Q: The target is the RNA polymerase sigma factor SigI from Mycobacteriaceae, possibly a single domain of it, and the binder is an antibody Fv.

Target sequence: MAGAAPAAVGVDAAEHRQVTDAFITACANGDLAALASVLDPSVWGVGTVLTDPALRQVNHGRHDVATNLLRYLGPGATVVSAAEPVLLAYDRRRLFAVVVLTIRDGLVLKIEATADPSARTQ

Starting heavy and light chains: VH: QVQLVESGGGVVKPGGSLRVSCVVSGFSIYDDVMHWVRQAPGKGLEWVSSIGLFSGPTNYAESVKGRFTISRDNAKNSLYLQMNSLRAEDTAVYYCARGRYGVAYGVWLDPWGQGTLVTVSS VL: QAVVTQPPSVSGAPGQRVIISCTGSGSSLGAGNYVHWYQQLPGTAPKLLIYGNSKRPSGVPDRFSGSKSGTSASLAITGLQAEDEADYYCQSSENLYILVFGGGTKLTVL

The predicted pose of the binder on its target:
């Protein structure tokens, strides 16, 4: 689903990669302020945690979203870019989360994630 | 809608003190970098001070360092500039402005308040 | 101390194209620095005109355009109109918190 007009596609892809790289780096460093700075002030996140029964969480705002992101994607996790706009999060070599970013104006506006906590070590 | 409204300007003698305020609606000042910019009559824009998001640092232009203090009150969603040891050259319209940031776009100000006039005169 | 420099004035006739320059150094307008432009109509607060070197916010006509090359940036105004008579400021930053403004350029429409 590449909906962008031809004139904007190349610029949007490069911008997306820059934002995604900044996001991944901030998570890896556990840097709350750096992570918050790449989130839109109106950012919100929807997470599904695959417990039994599954748990659904919604967070709003830079501070709360960034704090929650670091809980799952901070140091100890390896976050890599897959096919745009998808990120994959690993604990060592085991996939535990899939994350989809919506990017607007050089910032992350929305985060949609599905996580399997049983795939992580305690 | 986003609004920034400055107040507290007035006439003060050299050596005096004055506090200007900026009441913000439409976003949380805790979640953004906030700025003061001033403009002396008939002159250009001069950056004065900023305060980082969350518990981030305060910064000052060399011309006001040690005399001015930026602060905010999150409960009132208000930004302040305490100006002490005022001088004639501090006479200006003082604007508050919302700091914006985007990866690969830099740091800019949008929107600005309407400004409040501070006159330092004997 | 980082600075960016603008000519104090430029002028043009209605319908013409004018360019307002903003020049700096590696520390103020080098790689990794971005330039933003503000329009200040007489008696009003500044208004964002261009951000991120060349991005136009909603509501700004496309006859305003920005560019940056090396340590120089330009604001171009085509189809000049009487209401474009204003002061124009370029702005860069030293970091996420500290900003640098140019001295401003007064545009006169003849």
């Amino acid at each position: 689903m590449a909906g962008a007009a031809p004139a904007a596609v190349g610029v949007d892809a490069a911008e997306h990669r820059q934002v995604t790289d900044a996001f991944i780096t901030a998570c890896a460093n556990g840097d709350l302020a750096a992570l918050a700075s790449v989130l839109d002030p109106s950012v919100w996140g929807v997470g599904t945690v695959l417990t039994d029964p599954a748990l659904r969480q919604v967070n709003h705002g830079r501070h709360d979203v960034a704090t929650n992101l670091l809980r799952y994607l901070g140091p100890g996790a390896t976050v890599v870019s897959a096919a745009e706009p998808v990120l994959l999060a690993y604990d060592r070599r085991r996939l535990f989360a899939v994350v989809v970013l919506t990017i607007r104006d050089g910032l992350v506006l929305k985060i949609e994630a599905t996580a399997d906590p049983s795939a992580r070590t305690q | 809608q986003v609004q920034l409204v400055e107040s507290g300007g007035g006439v003060v003698k050299p050596g005096g003190s004055l506090r200007v305020s900026c009441v913000v609606s439409g976003f949380s000042i805790y979640d953004d970098v906030m700025h003061w910019v001033r403009q002396a009559p008939g002159k250009g824009l001069e950056w004065v001070s900023s305060i980082g998001l969350f518990s981030g640092p305060t910064n000052y232009a060399e011309s006001v360092k040690g005399r001015f203090t930026i602060s905010r009150d999150n409960a009132k969603n208000s930004l302040y500039l305490q100006m002490n040891s005022l001088r004639a050259e501090d006479t200006a319209v003082y604007y508050c402005a919302r700091g914006r940031y985007g990866v690969a776009y830099g740091v800019w100000l949008d929107p600005w308040g309407q400004g409040t006039l501070v006159t330092v005169s004997s | 101390q980082a600075v960016v420099t603008q000519p104090p004035s430029v002028s043009g006739a209605p319908g013409q194209r004018v360019i307002i320059s903003c020049t700096g150094s590696g520390s103020s307008l080098g790689a990794g620095n971005y330039v933003h432009w503000y329009q200040q109509l007489p008696g009003t607060a500044p208004k964002l005109l261009i951000y991120g070197n060349s991005k136009r916010p909603s509501g700004v006509p496309d006859r305003f355009s920005g560019s940056k090359s090396g340590t120089s940036a330009s604001l171009a105004i085509t189809g000049l109109q009487a209401e474009d008579e204003a002061d124009y400021y370029c702005q860069s930053s030293e970091n996420l918190y500290i900003l640098v403004f140019g001295g401003g350029t007064k545009l006169t429409v003849l």

What does the site look like?

A: It is mostly helical. The target offers small nonpolar side chains (Val19, Ala22, Ala33, Ala34, Ala36, Val38) among polar and charged ones (Glu15, Gln18, Ser37, Arg62, His63). Loops add Pro41, Asp105 and Gly106, and a strand adds Leu107. Numbering runs sequentially along each chain, with no antibody scheme. Every structure and binding effect here is computed rather than measured.

Q: The first step is light-chain K55N. Is it better, worse or a tie?

A: Worse, by prediction. Light-chain Lys55, in CDR-L2, has no steady contact with the target, yet the asparagine variant cannot be placed with confidence. The contacts do not explain the loss.

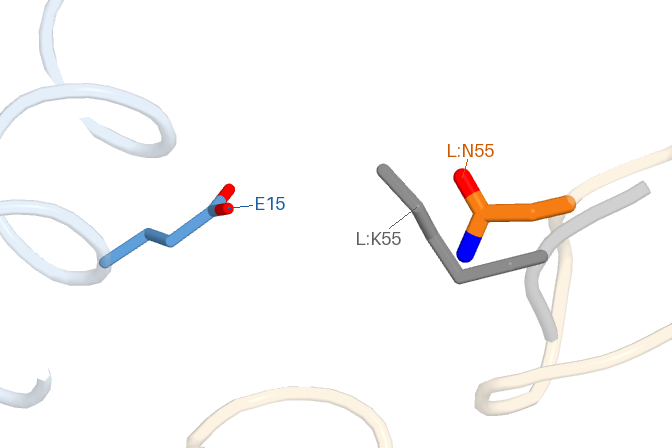
Light-chain K55N is shown with target Glu15, with the old side chain gray, the new one orange and target residues blue. Here and below, any dashes link polar atoms that lie close in one sampled model; the description keeps to bonds found in a majority of the models.

Q: After heavy-chain Y105G, does the antibody bind more or less tightly?

A: Less tightly, the modelling suggests. Heavy-chain Tyr105, in CDR-H3, hydrogen-bonds to target Glu15 and rests against Glu15, Asp105 and Gly106. The glycine variant has no reliable pose. Removing the side chain gives up that contact surface and may also loosen the loop.

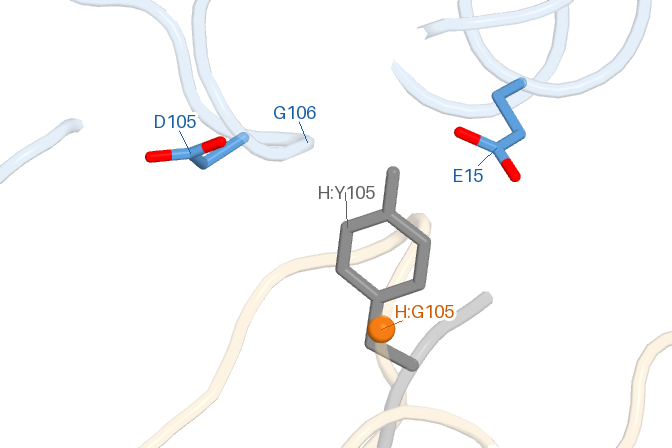
Heavy-chain Y105G is shown with target Glu15, Asp105 and Gly106.

Q: Would heavy-chain Y105P bind less well than the parent sequence, meaning the best design so far?

A: Yes, it is expected to bind less well, and its placement is uncertain. Proline's compact ring probably cannot cover the surface that tyrosine reaches, and it restricts the backbone in a way that may not suit this part of the loop.

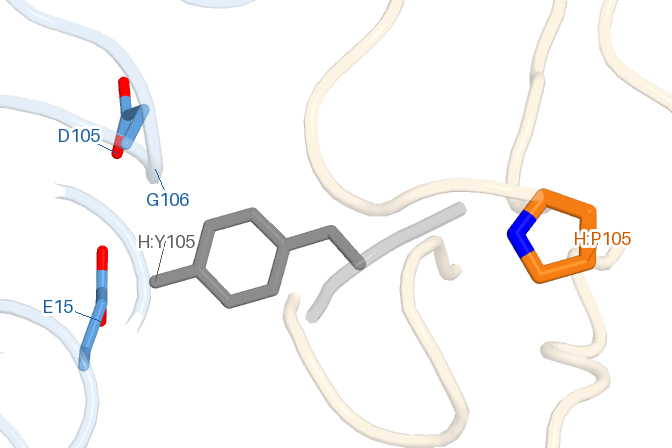
Heavy-chain Y105P is laid onto the earlier design's pose, with target Glu15, Asp105 and Gly106.

Q: Should light-chain K55G count as an upgrade or a downgrade?

A: A predicted downgrade, so the starting design remains the parent sequence. As with asparagine, no convincing pose emerges, although there is no steady contact to lose. The lysine may matter indirectly, through charge or loop shape, but that is conjecture.

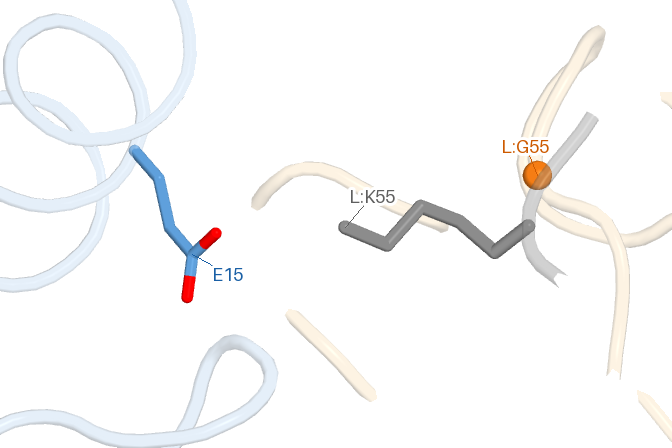
Light-chain K55G is shown with target Glu15.

Q: How would you tag heavy-chain F54L: better, worse or tie?

A: Worse, as modelled. Heavy-chain Phe54, in CDR-H2, lies against target Ala36, Arg62 and His63, while the leucine variant finds no clear position. A flat aromatic ring pairs well with arginine and histidine, so hydrophobicity alone may not be enough here.

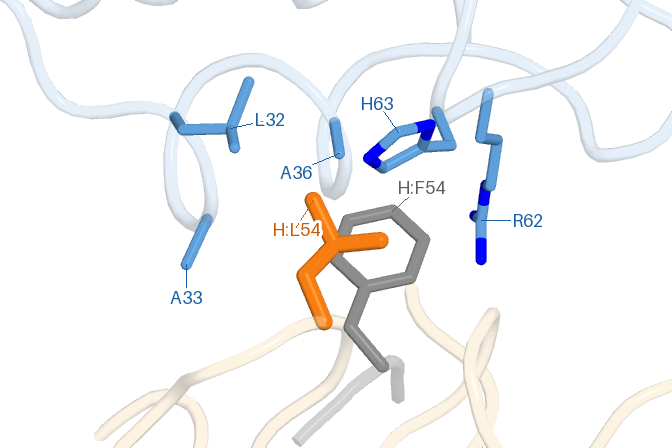
Heavy-chain F54L is shown with target Leu32, Ala33, Ala36, Arg62 and His63.

Q: Does heavy-chain D32E make binding stronger or weaker?

A: Stronger, by prediction, and the mutation joins the parent sequence. At this CDR-H1 position, aspartate and glutamate both form a salt bridge with target Arg62. The new contact is elsewhere, between heavy-chain Leu53 and target Ala36. Glutamate's extra methylene may let the neighbouring loop settle while the charges stay paired.

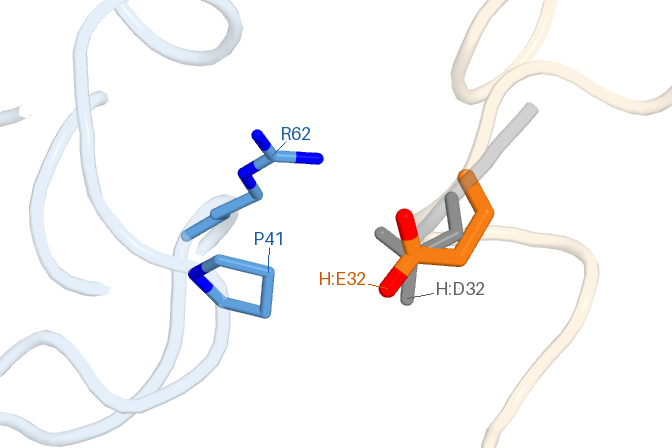
Heavy-chain D32E is shown with target Pro41 and Arg62.

Q: Would heavy-chain Y30S bind less well than this new parent sequence?

A: Yes, far less well in the prediction. Heavy-chain Tyr30, in CDR-H1, leans on target His63, and with serine the complex has no dependable arrangement. Serine keeps a hydroxyl but loses the ring and its reach, which suggests that those are what count.

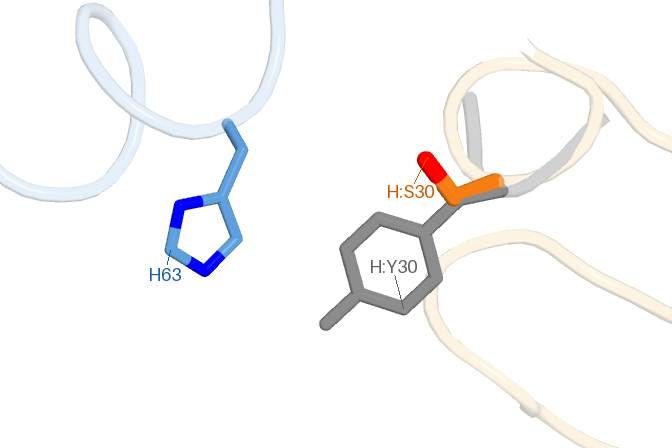
Heavy-chain Y30S is shown with target His63.

Q: Is heavy-chain L53H a move up, down or sideways?

A: A long way down in computed binding. Heavy-chain Leu53, in CDR-H2, sits against target Ala36 and Ser37, whereas the histidine variant cannot be positioned reliably. A rigid, polar ring is plausibly a poor partner for the alanine's methyl group.

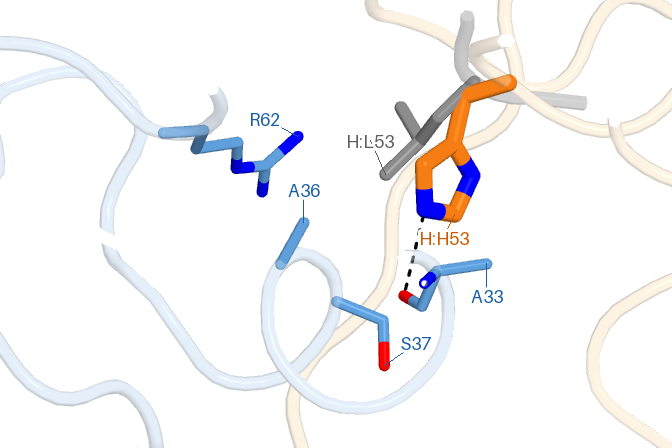
Heavy-chain L53H is shown with target Ala33, Ala36, Ser37 and Arg62.

Q: Better, worse or tie for heavy-chain L53I?

A: A predicted tie, so leucine stays. Isoleucine keeps the contact with target Ala36 and drops the one with Ser37. An aliphatic group of this size beside the alanine appears to be sufficient.

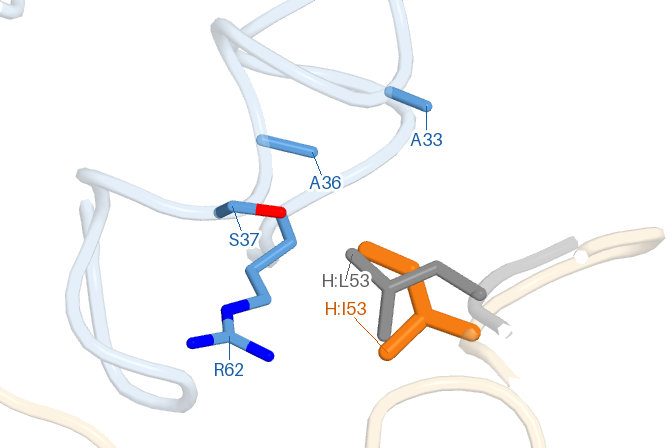
Heavy-chain L53I is shown with target Ala33, Ala36, Ser37 and Arg62.

Q: With heavy-chain Y101M, is the target held more or less firmly?

A: Much less firmly, according to the modelling. In the parent sequence, heavy-chain Tyr101 of CDR-H3 contacts target Ser37 and Leu107. Methionine leaves the pose unresolved. Its flexible chain may be a poor substitute for a broad, rigid ring between these polar and nonpolar neighbours.

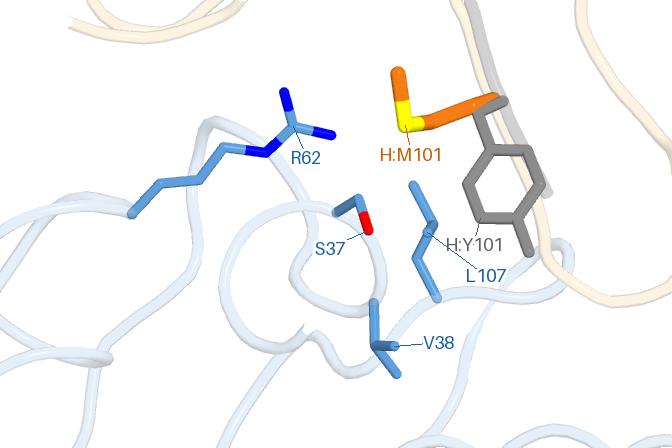
Heavy-chain Y101M is shown with target Ser37, Val38, Arg62 and Leu107.

Q: Would heavy-chain D31R bind less well than the parent sequence?

A: Yes, the predicted loss is large. Heavy-chain Asp31, in CDR-H1, has a backbone hydrogen bond with target Arg62, and the arginine variant yields no trustworthy pose. A backbone bond could in principle survive a substitution, so the likelier problem is a positive charge placed beside another arginine.

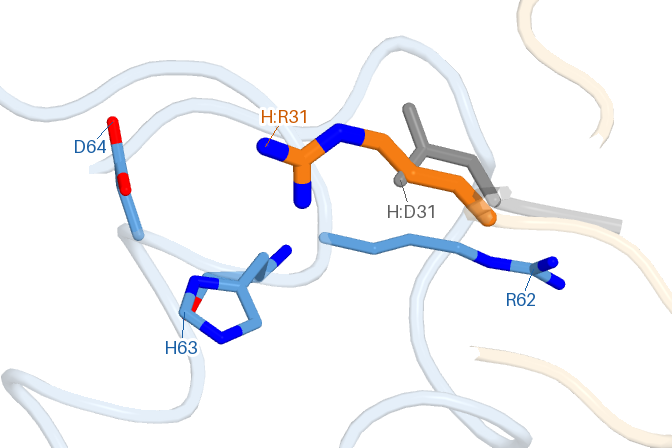
Heavy-chain D31R is laid onto the earlier design's pose, with target Arg62, His63 and Asp64.

Q: Should heavy-chain Y105I be considered a downgrade?

A: No, it is essentially a lateral move in predicted binding, and tyrosine stays. Isoleucine still meets target Asp105 but loses the hydrogen bond to Glu15 and the packing against Glu15 and Gly106. That hydrogen bond therefore looks dispensable. Set beside glycine and proline, this suggests a need for a bulky side chain on an ordinary backbone, though those two steps came before heavy-chain D32E.

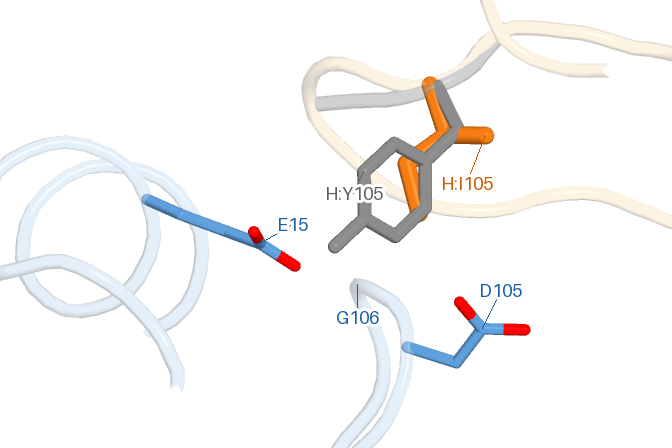
Heavy-chain Y105I is shown with target Glu15, Asp105 and Gly106.

Q: Which label fits heavy-chain L53Y: better, worse or tie?

A: Worse, as computed. Leucine's fit against target Ala36 and Ser37 gives way to an uncertain placement. With isoleucine tolerated and both histidine and tyrosine disfavored, this spot seems to suit a medium aliphatic side chain more than a ring.

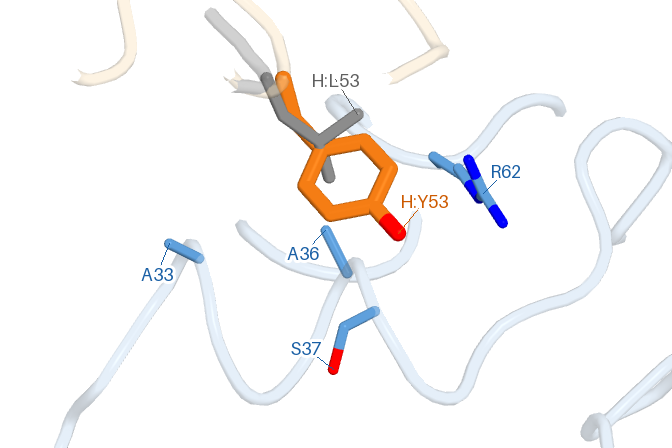
Heavy-chain L53Y is shown with target Ala33, Ala36, Ser37 and Arg62.

Q: After heavy-chain G102R, is binding tighter or looser?

A: Far tighter, by prediction, and the mutation is carried forward. Heavy-chain Gly102, in CDR-H3, only grazes target Asp105, Gly106 and Leu107. Arginine hydrogen-bonds to the backbone of that aspartate and lies along the other two residues. Despite the opposite charges, the modelled link is not a salt bridge.

Some contacts disappear: the salt bridge from heavy-chain Glu32 to target Arg62, and the packing of heavy-chain Leu53 and Tyr101 against target Ser37 and Leu107, respectively. Engaging a nearly unused surface apparently outweighs them.

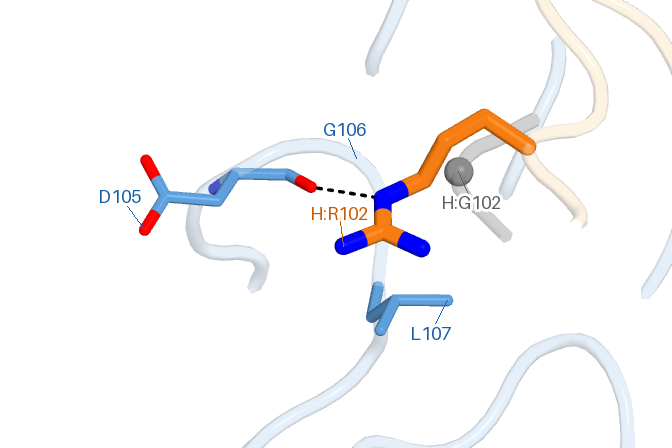
Heavy-chain G102R is shown with target Asp105, Gly106 and Leu107.

Q: Would heavy-chain V103P bind less well than that parent sequence?

A: No, it is predicted to bind better, and it is kept. Heavy-chain Val103, in CDR-H3, touches target Gln18 and Val19 in the parent sequence. Proline retains both and adds Ala22 and Val38, while light-chain Tyr34 gains a hydrogen bond to target Gln18. The ring seems to fit this largely nonpolar patch and may also steady the loop.

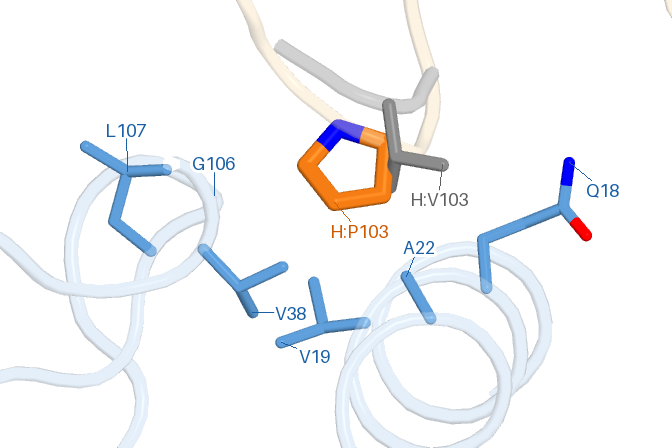
Heavy-chain V103P is shown with target Gln18, Val19, Ala22, Val38, Gly106 and Leu107.

Q: Which design comes out best overall?

A: The one with heavy-chain D32E+G102R+V103P. It is predicted to bind far better than the start, and its interface is modelled with confidence.

Its sequence is: VH: QVQLVESGGGVVKPGGSLRVSCVVSGFSIYDEVMHWVRQAPGKGLEWVSSIGLFSGPTNYAESVKGRFTISRDNAKNSLYLQMNSLRAEDTAVYYCARGRYRPAYGVWLDPWGQGTLVTVSS VL: QAVVTQPPSVSGAPGQRVIISCTGSGSSLGAGNYVHWYQQLPGTAPKLLIYGNSKRPSGVPDRFSGSKSGTSASLAITGLQAEDEADYYCQSSENLYILVFGGGTKLTVL

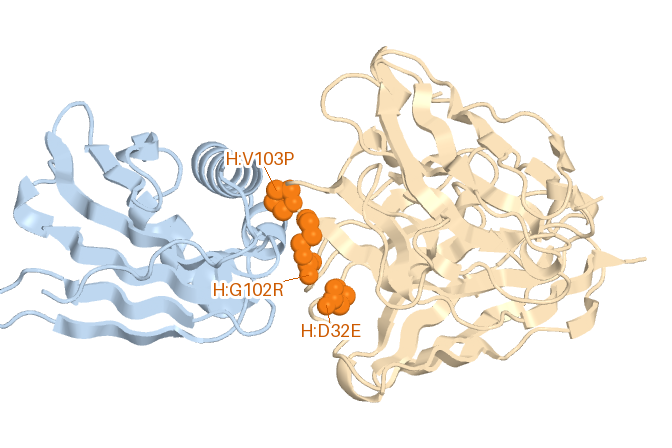
The whole final complex is shown with the target pale blue, the binder pale orange and the side chains that differ from the start as orange spheres.

Q: So what does this target want from a binder?

A: The predictions favor an interface led by the heavy chain, especially CDR-H3. There they favor arginine at position 102, reaching the target's Asp105 backbone, Gly106 and Leu107, and proline at 103, against the target's Val19, Ala22 and Val38. Heavy-chain 101 does much better with tyrosine than methionine, and heavy-chain 105 accepts tyrosine or isoleucine.

Around target Arg62 and His63, they favor aspartate at heavy-chain 31 and an aromatic ring at heavy-chain 54. They also prefer heavy-chain Tyr30, Glu32 and leucine or isoleucine at 53, although these are not among the final design's main contacts. Heavy-chain Ala104 rests on target Glu15 and Gln18, and light-chain Tyr34 and Leu96 meet target Gln18 and Ala34, respectively, but no step tests those positions.

The changes to avoid in the heavy chain are serine at 30, arginine at 31, histidine or tyrosine at 53, leucine at 54, methionine at 101, and glycine or proline at 105. Light-chain Lys55 is also best left in place, since both replacements lower predicted binding even though it makes no steady contact.